How does an antibody grip a hydrophobic patch that has charged side chains all around it? That was the problem posed by this site on a RelE/ParE family toxin from a type II toxin-antitoxin system of Leucothrix, where leucines and aromatic rings lay among glutamates and arginines.

The target sequence was: MEVRFTTPALTDLEELRSYLSTRSPSGLANVIRDIEATVKEIPGSINKGLRTPRDDVWEKISPKYQYRIPYYVRENIVYVLRVYHPRREPLNYEDIVNLT

The starting antibody Fv was: VH: EVQLVESGPALVKPTQTLTLTCSFSGFSLSELFMIISWIRQPPGKALEWLALIFSLGELNYITYSSSLKTRLTISKDTSKSQVVLTMTNMDPVDTATYYCARDSINPSTPSFYFDLWGRGTLVTVSS VL: QPVLTQPPSASGTPGQRVTISCSGSSSNLDGSVISWYQQVPGTAPKLLIYGNNNRPSGVPDRFSGSKSATSASLAISGLQSEDEADYYCAAQDSIFTLHTVFGGGTKLTVL

Folding the sequences together gives this model.
Amino acid sequence: MEVRFTTPALTDLEELRSYLSTRSPSGLANVIRDIEATVKEIPGSINKGLRTPRDDVWEKISPKYQYRIPYYVRENIVYVLRVYHPRREPLNYEDIVNLT
Amino acid sequence: EVQLVESGPALVKPTQTLTLTCSFSGFSLSELFMIISWIRQPPGKALEWLALIFSLGELNYITYSSSLKTRLTISKDTSKSQVVLTMTNMDPVDTATYYCARDSINPSTPSFYFDLWGRGTLVTVSS
Amino acid sequence: QPVLTQPPSASGTPGQRVTISCSGSSSNLDGSVISWYQQVPGTAPKLLIYGNNNRPSGVPDRFSGSKSATSASLAISGLQSEDEADYYCAAQDSIFTLHTVFGGGTKLTVL
Repeated sequence: MEVRFTTPALTDLEELRSYLSTRSPSGLANVIRDIEATVKEIPGSINKGLRTPRDDVWEKISPKYQYRIPYYVRENIVYVLRVYHPRREPLNYEDIVNLT
Repeated sequence: EVQLVESGPALVKPTQTLTLTCSFSGFSLSELFMIISWIRQPPGKALEWLALIFSLGELNYITYSSSLKTRLTISKDTSKSQVVLTMTNMDPVDTATYYCARDSINPSTPSFYFDLWGRGTLVTVSS
Repeated sequence: QPVLTQPPSASGTPGQRVTISCSGSSSNLDGSVISWYQQVPGTAPKLLIYGNNNRPSGVPDRFSGSKSATSASLAISGLQSEDEADYYCAAQDSIFTLHTVFGGGTKLTVL
């Protein structure tokens, strides 16, 4: 099962990189690896993760740094919708797949 | 300063496989998170996007032009700071200048754009 | 898949203002985000405008972009002979596929 990142998810990663690149370069590398490992587990995992307010969207949490990774599956493809930390503003799940 | 340089054969025979290399130089964090596209332009014609590779550490997330996906393979060689495009079964209509470009992201309007282009390499497919 | 349509050519005289349009085939551009590229013959394309209306460093302020629900425009004020080039708009096909679509290009002639 293939994994893809949406534009908002890539935007989240760019913001993370921009914030950490000068403040903690080694921390950035560790956060990226934590997110990477979590995303790799989505295709084949029996455990879909946390439910969200939207029944077609599930959420994994990166175990080390607690990044939340909402995703949905369509046509045998996993779409990573966002990559965010829970101390930020809550996501709007009604619009999460209609990002225009 | 970040730079992109395309390299590959100037001449390819029909049915052969084309291999193009995009070499990038500049500083370090781009290898942990970077987005590279290949774009071609036949002589006197419009730009055509071919493929994208997004790298997140050792993970590569790849997408191809729908019309060409059966002929294209894109990969990353992290040890050489290179992205490689392979295109099978070349035909004279594939004669074009091939560019690699870096995709950048504008977080304010969540969107992609090509902020850095290589100089391009002309590939001629001649029988 | 959206098609971005541009006029094949445009022209103007030095000092004038020229606009180049970019429109979706049979649908509007609502939700699309447009970038613009300049290509001087024999050279690689160069970014002019991103995010509909943002200029990167080094692009003169006489270049501007705008977007409505139905079309996008590149405007060049104070037209100069070096502005003679091909101009391309681009957008993502979808936030899910990450495909880029280019317009067909507009050849600008400075008379």

All structures and outcomes here were computed, and none was checked by experiment. Binder residues carry HC or LC for heavy or light chain, numbered sequentially along each, while unprefixed numbered residues belong to the target.

At the outset, CDR-H2 lay against Phe5, Leu13 and Glu36, CDR-H3 followed the helix from Thr7 to Glu15, and CDR-L3 reached Thr7 and nearby tyrosines. Each candidate was built on the best design so far, the template, and compared with it.

The first candidate carried HC p.Phe33Trp in CDR-H1, where the phenylalanine rested on Leu13, Glu14 and Arg17. The ranking hardly moved. Tryptophan kept those partners, reached Ile32 and added a backbone hydrogen bond with Arg17, but HC Phe54 lost Leu13. The larger ring may simply have traded some contacts for others.

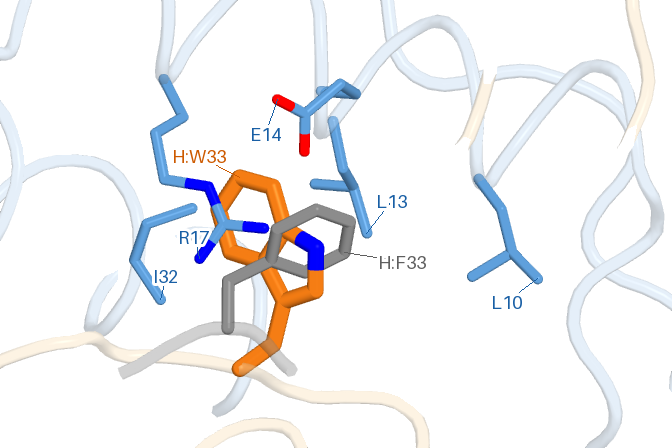
HC p.Phe33Trp beside Leu13, Glu14, Arg17 and Ile32, with the old side chain gray, the new one orange and target residues blue. Only one of the repeated predictions is pictured each time, with dashes for its possible hydrogen bonds; only those that persist from model to model count as bonds in the text.

Next came HC p.Leu32Trp with HC p.Leu56Gly. The first leucine only grazed Ile32, while the second, in CDR-H2, nestled among Phe5, Leu13, Ile32 and Glu36. The modelled interaction became far weaker, and no reliable binding arrangement emerged. Stripping a side chain from that hydrophobic cluster was a plausible cause, though the bulky tryptophan could have contributed.

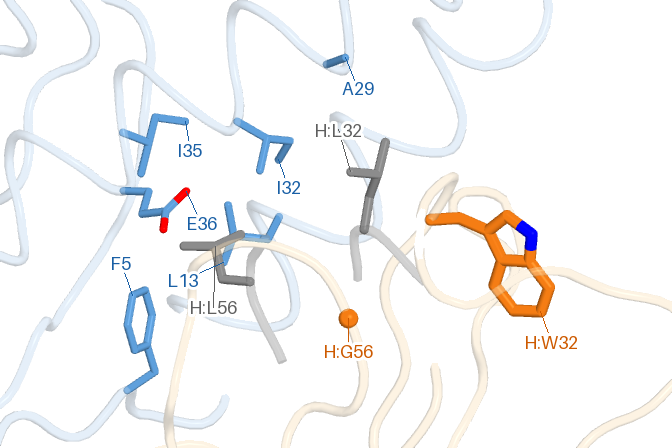
HC p.Leu56Gly and HC p.Leu32Trp, overlaid on the template's pose near Phe5, Leu13 and Ile32.

Another pair combined HC p.Leu29Phe, at a CDR-H1 position with no consistent target contact, and HC p.Leu56Arg, in that same cluster. This candidate ranked far worse and could not be placed with confidence. Burying a charge among hydrocarbons was probably costly, although neither substitution was tested alone.

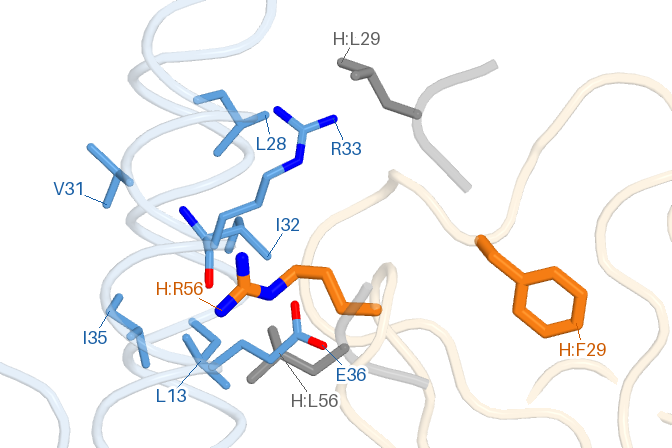
HC p.Leu56Arg and HC p.Leu29Phe, overlaid on the template's pose near Leu13, Ile32 and Glu36.

In CDR-L3, LC p.Ile95Pro replaced an isoleucine that touched Thr7 and Leu99 and shared a backbone-to-backbone hydrogen bond with Thr7. The result was a predicted gain, and the proline entered the template. It preserved the hydrogen bond and the Leu99 contact while giving up the packing against Thr7. Because proline restricts the backbone, it may have held the loop in a suitable shape.

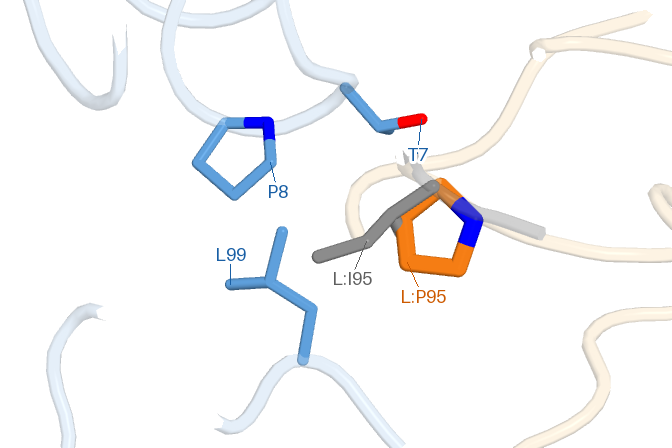
LC p.Ile95Pro with Thr7, Pro8 and Leu99.

HC p.Pro107Thr changed a CDR-H3 proline that leaned on Glu15. The modelled interaction got stronger, and this substitution was kept too. Threonine lay against Thr11 and Glu14 as well as Glu15, suggesting that a small branched side chain covered this polar stretch of helix more fully.

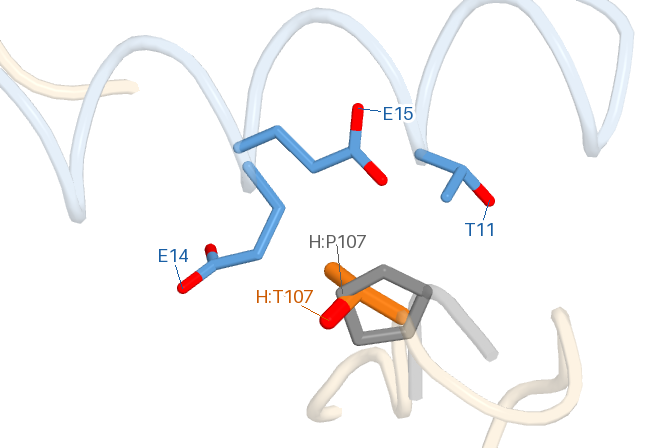
HC p.Pro107Thr against Thr11, Glu14 and Glu15.

HC p.Phe33Ala was then paired with HC p.Thr107Val. The ring now touched Leu13 and Glu14, and the threonine Thr11, Glu14 and Glu15. The candidate ranked better and became the template. Alanine met Arg17, while valine retained Thr11 and Glu15. In CDR-H2, HC Glu58 exchanged its backbone hydrogen bond to Glu36 for a salt bridge with Arg33, HC Leu56 reached Arg17, and both HC Phe54 and HC Leu56 left Phe5. That rearrangement may have helped, but the credit belonged to the pair.

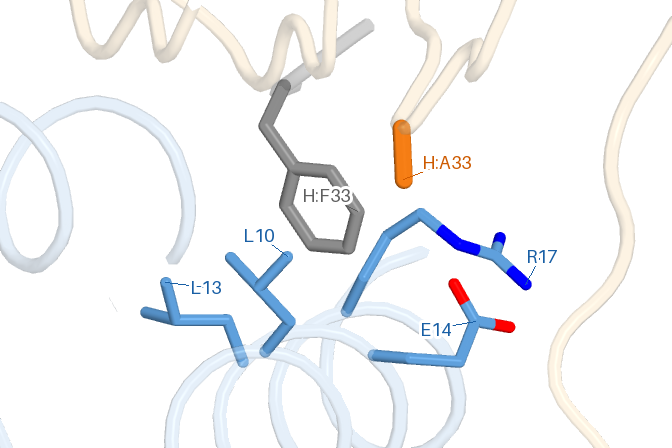
HC p.Phe33Ala beside Leu13, Glu14 and Arg17.

LC p.Thr97Glu put an acid in CDR-L3 where threonine had just brushed Arg4. It was predicted to diminish binding sharply. The glutamate did form a salt bridge with Arg4, but the bridge from HC Glu58 to Arg33 disappeared as CDR-H2 returned to backbone hydrogen bonding with Glu36. These exchanges did not readily explain so large a loss.

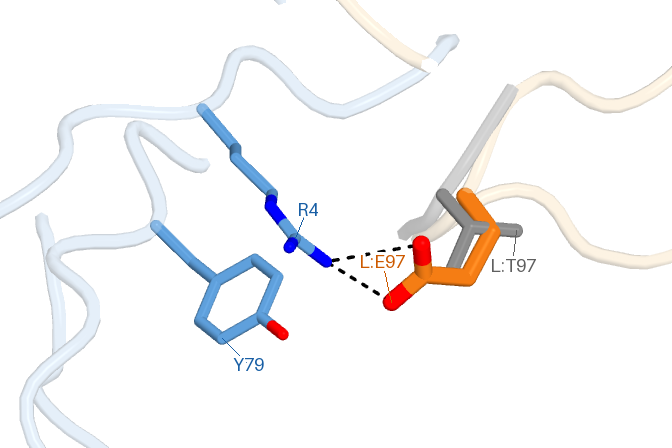
LC p.Thr97Glu with Arg4 and Tyr79.

HC p.Phe54Asn exchanged the CDR-H2 ring covering Leu10 and Leu13 for a small amide. A large predicted loss followed, with no trustworthy pose. Asparagine presumably lacked the broad nonpolar face needed to shield those leucines from water.

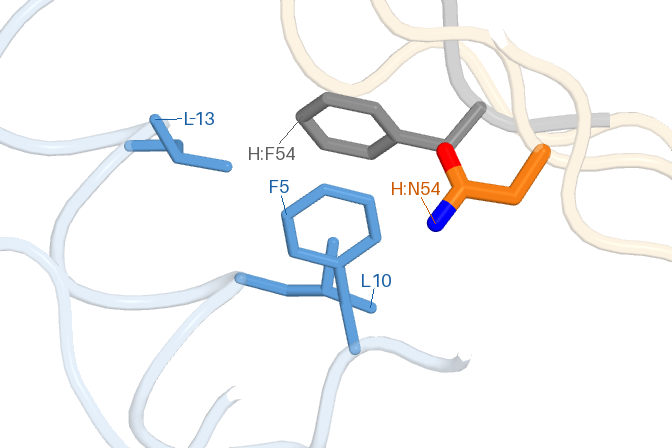
HC p.Phe54Asn near Phe5, Leu10 and Leu13.

The next candidate trimmed two side chains through HC p.Ala33Gly and HC p.Ile105Val. Alanine had touched Arg17, and the CDR-H3 isoleucine had spanned Leu10, Thr11 and Glu14. The pair ranked far worse. Glycine made no lasting contact, valine fell short of Leu10, and the Arg33 salt bridge was lost. Poorer coverage of Leu10, a looser CDR-H1, or both could have been responsible.

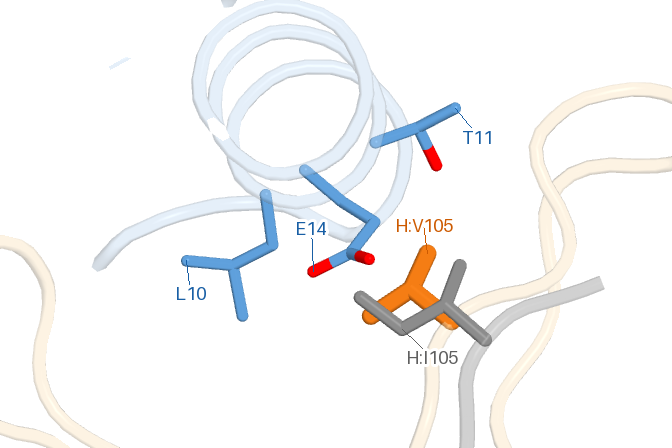
HC p.Ile105Val against Leu10, Thr11 and Glu14.

Back in CDR-H2, HC p.Leu59Arg replaced a leucine lying against Phe5, Leu13 and Glu36. The modelled interaction weakened greatly, leaving the binder's placement uncertain. Despite the nearby acid of Glu36, a long, charged side chain apparently fitted poorly at this partly hydrophobic spot.

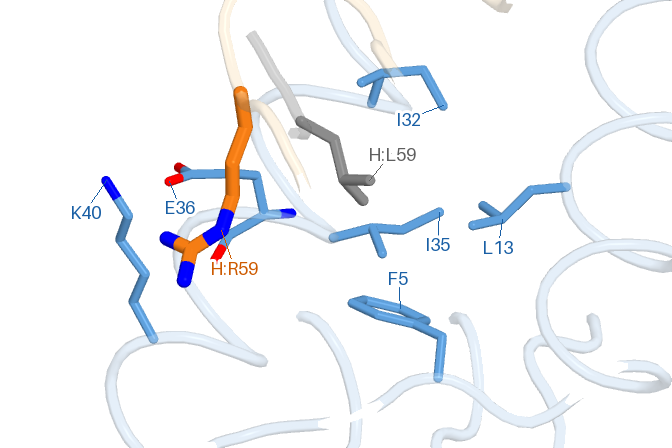
HC p.Leu59Arg, overlaid on the template's pose near Phe5, Leu13, Glu36 and Lys40.

HC p.Ala33Asp introduced a negative charge where alanine met Arg17. Predicted binding was essentially unchanged, so alanine stayed. Aspartate touched Arg17 without forming a salt bridge, a reminder that neighboring opposite charges need not pair.

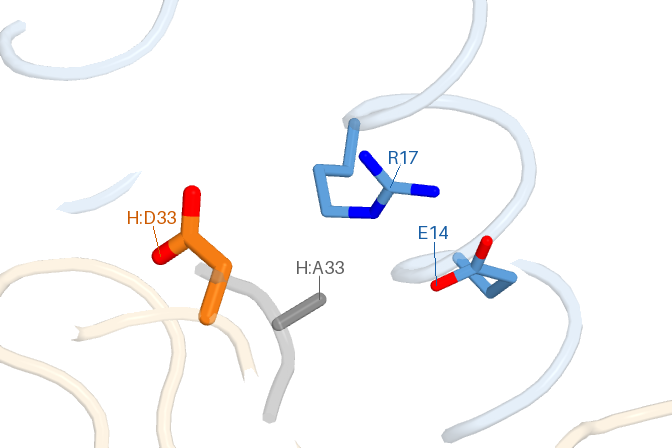
HC p.Ala33Asp with Glu14 and Arg17.

With HC p.Leu59Met, the leucine against Phe5, Leu13 and Glu36 became an unbranched, still nonpolar residue. This candidate ranked worse. Methionine left Phe5 and Leu13 to lie along Glu36 and Lys40, with a backbone hydrogen bond to Glu36, and HC Glu58 lost Arg33. The new contacts seemingly did not repay those given up.

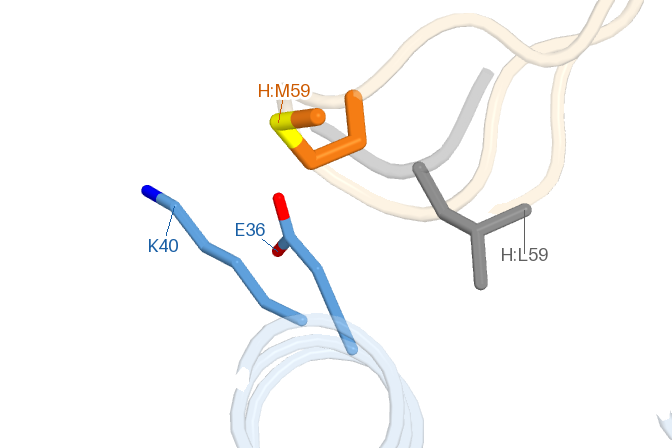
HC p.Leu59Met near Glu36 and Lys40, with the old binder overlaid on the new pose.

HC p.Leu59Ser altered the same leucine, together with HC p.Phe112Leu in CDR-H3, whose ring had covered Thr7 and Leu10. The combination was predicted to boost binding, and both were carried forward. The serine hydrogen-bonded to Glu36 through its backbone and its side chain, and the new leucine retained Leu10. HC Leu32 settled on Ala29 and Ile32, and HC Phe54 regained Phe5, while contacts with Arg17 and Arg33 fell away. A compact hydroxyl plausibly suited Glu36, though its share of the gain was not isolated.

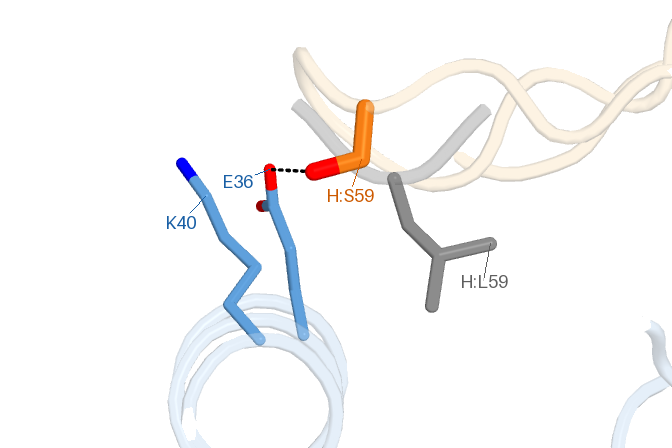
HC p.Leu59Ser near Glu36 and Lys40, with the old binder overlaid on the new pose.

HC p.Ser59Arg then replaced that hydrogen-bonding partner of Glu36. The predicted loss was large. The binder shifted, arginine scarcely reached Glu36, HC Leu32 lost Ala29 and Ile32, and HC Phe54 lost Leu13. Accommodating the long side chain seemed to disturb packing well beyond its own position.

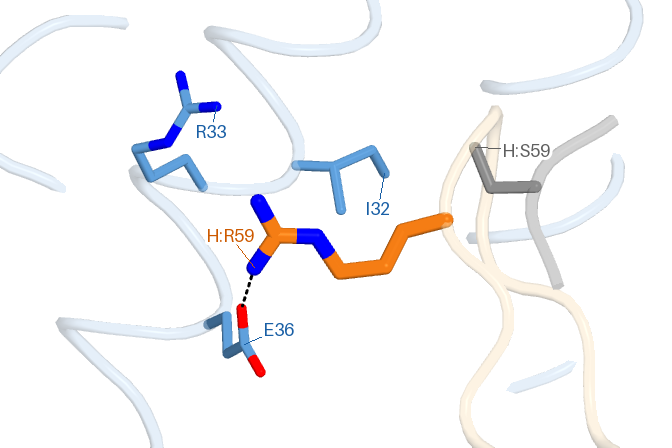
HC p.Ser59Arg near Ile32, Arg33 and Glu36, with the old binder overlaid on the new pose.

Another candidate joined HC p.Pro110Ser, at a CDR-H3 proline resting on Thr11, with LC p.Thr97Glu, at a threonine that now had no regular partner. It ranked about level with the template and was not adopted. Serine made a backbone hydrogen bond with Thr7 and also hydrogen-bonded to Thr11, while glutamate formed a salt bridge with Arg4 and a hydrogen bond with Tyr79. These bonds may only have repaid the cost of shedding water. The glutamate's earlier penalty was not apparent, perhaps because of the serine or the changed template.

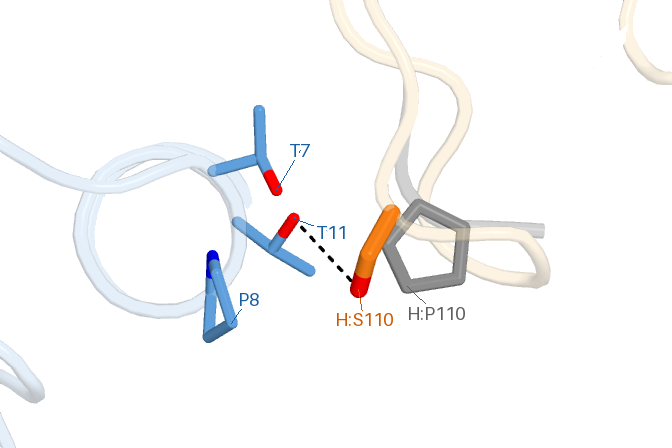
HC p.Pro110Ser beside Thr7, Pro8 and Thr11.

HC p.Ser59Arg was also tried alongside HC p.Tyr61Phe. The serine had engaged Glu36, and the CDR-H2 tyrosine had lain over Val3, Phe5 and Val39. The modelled interaction got far weaker, with no dependable structure. Arginine had done comparable damage alone, so little could be learned about the tyrosine's hydroxyl.

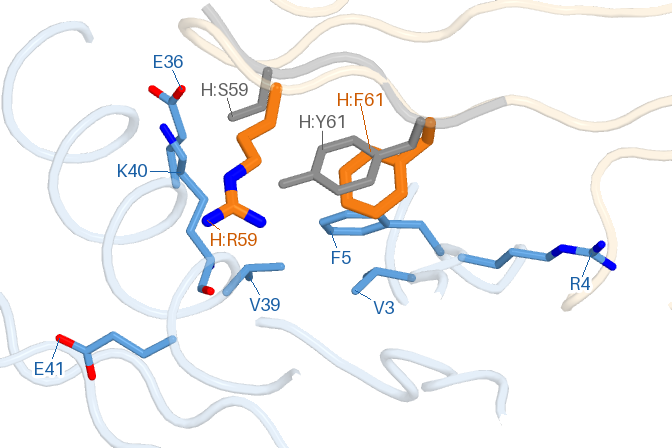
HC p.Tyr61Phe and HC p.Ser59Arg, overlaid on the template's pose near Val3, Phe5, Glu36 and Val39.

HC p.Leu32Pro and HC p.Val107Thr changed a leucine on Ala29 and Ile32 and a valine on Thr11, Glu14 and Glu15. There was no clear predicted gain or loss, and the template stood. Proline touched Leu28 and Ile32, and threonine kept the valine's partners, as their similar shapes would suggest.

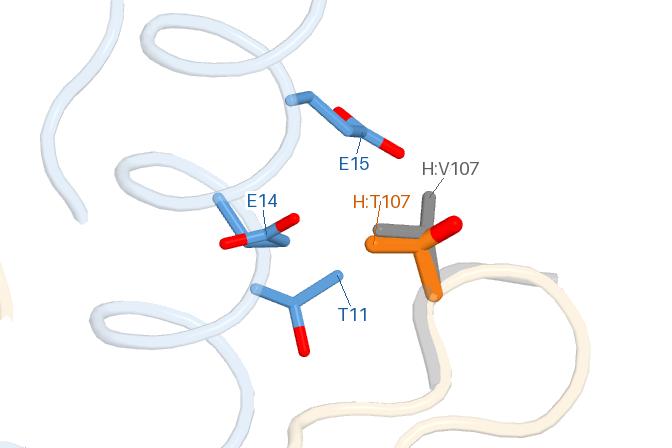
HC p.Val107Thr against Thr11, Glu14 and Glu15.

HC p.Ile105Phe placed a ring where isoleucine spanned Leu10, Thr11 and Glu14. The candidate ranked worse. Phenylalanine touched the same residues, so the contacts alone gave no explanation, though a flat ring may have fitted the helix less snugly.

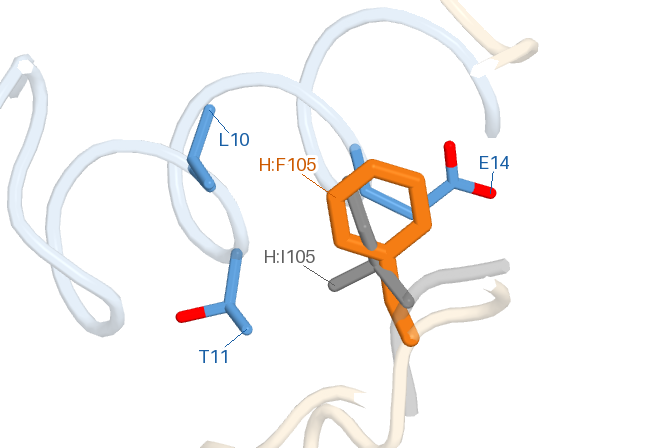
HC p.Ile105Phe against Leu10, Thr11 and Glu14.

The best design overall therefore carried HC p.Phe33Ala, HC p.Leu59Ser, HC p.Pro107Val, HC p.Phe112Leu and LC p.Ile95Pro. It ranked far better than the start, and its interface was predicted with confidence.

Its sequence was: VH: EVQLVESGPALVKPTQTLTLTCSFSGFSLSELAMIISWIRQPPGKALEWLALIFSLGESNYITYSSSLKTRLTISKDTSKSQVVLTMTNMDPVDTATYYCARDSINVSTPSLYFDLWGRGTLVTVSS VL: QPVLTQPPSASGTPGQRVTISCSGSSSNLDGSVISWYQQVPGTAPKLLIYGNNNRPSGVPDRFSGSKSATSASLAISGLQSEDEADYYCAAQDSPFTLHTVFGGGTKLTVL

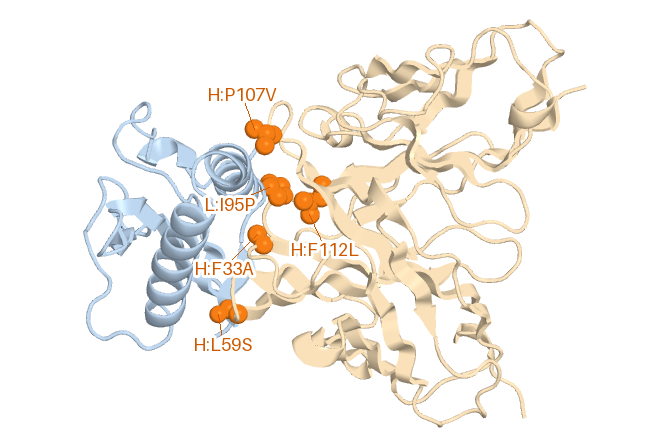
The whole final complex, with the target pale blue, the binder pale orange and side chains that differ from the start as orange spheres.

What, then, did this target want from a binder? The predictions favored hydrophobic cover for Phe5, Leu10, Leu13 and Ile32, supplied by an aromatic HC Phe54 and an aliphatic HC Leu56, with the ring of HC Tyr61 extending to Val3 and Val39. Beside that patch, they favored a small hydrogen-bond donor for Glu36 in HC Ser59, which arrived together with HC Leu112 on Leu10.

Along the helix bearing Thr11, Glu14 and Glu15, they favored branched side chains: isoleucine at HC 105, and valine or threonine at HC 107. In CDR-L3, the preferred LC Pro95 maintained the backbone bond to Thr7, while the unvaried LC Phe96 and LC Leu98 offered nonpolar surfaces to Tyr72, Tyr79 and Leu10. HC 33 was more permissive, accepting quite different side chains.

The predictions argued against arginine or methionine at HC 59, asparagine at HC 54 and phenylalanine at HC 105. On the less direct evidence of paired substitutions, they also disfavored glycine or arginine at HC 56, and trimming HC 33 and HC 105 together. An added salt bridge to Arg4 brought no predicted gain in either candidate that formed it. Overall, they favored well-fitted packing over simply adding polar contacts.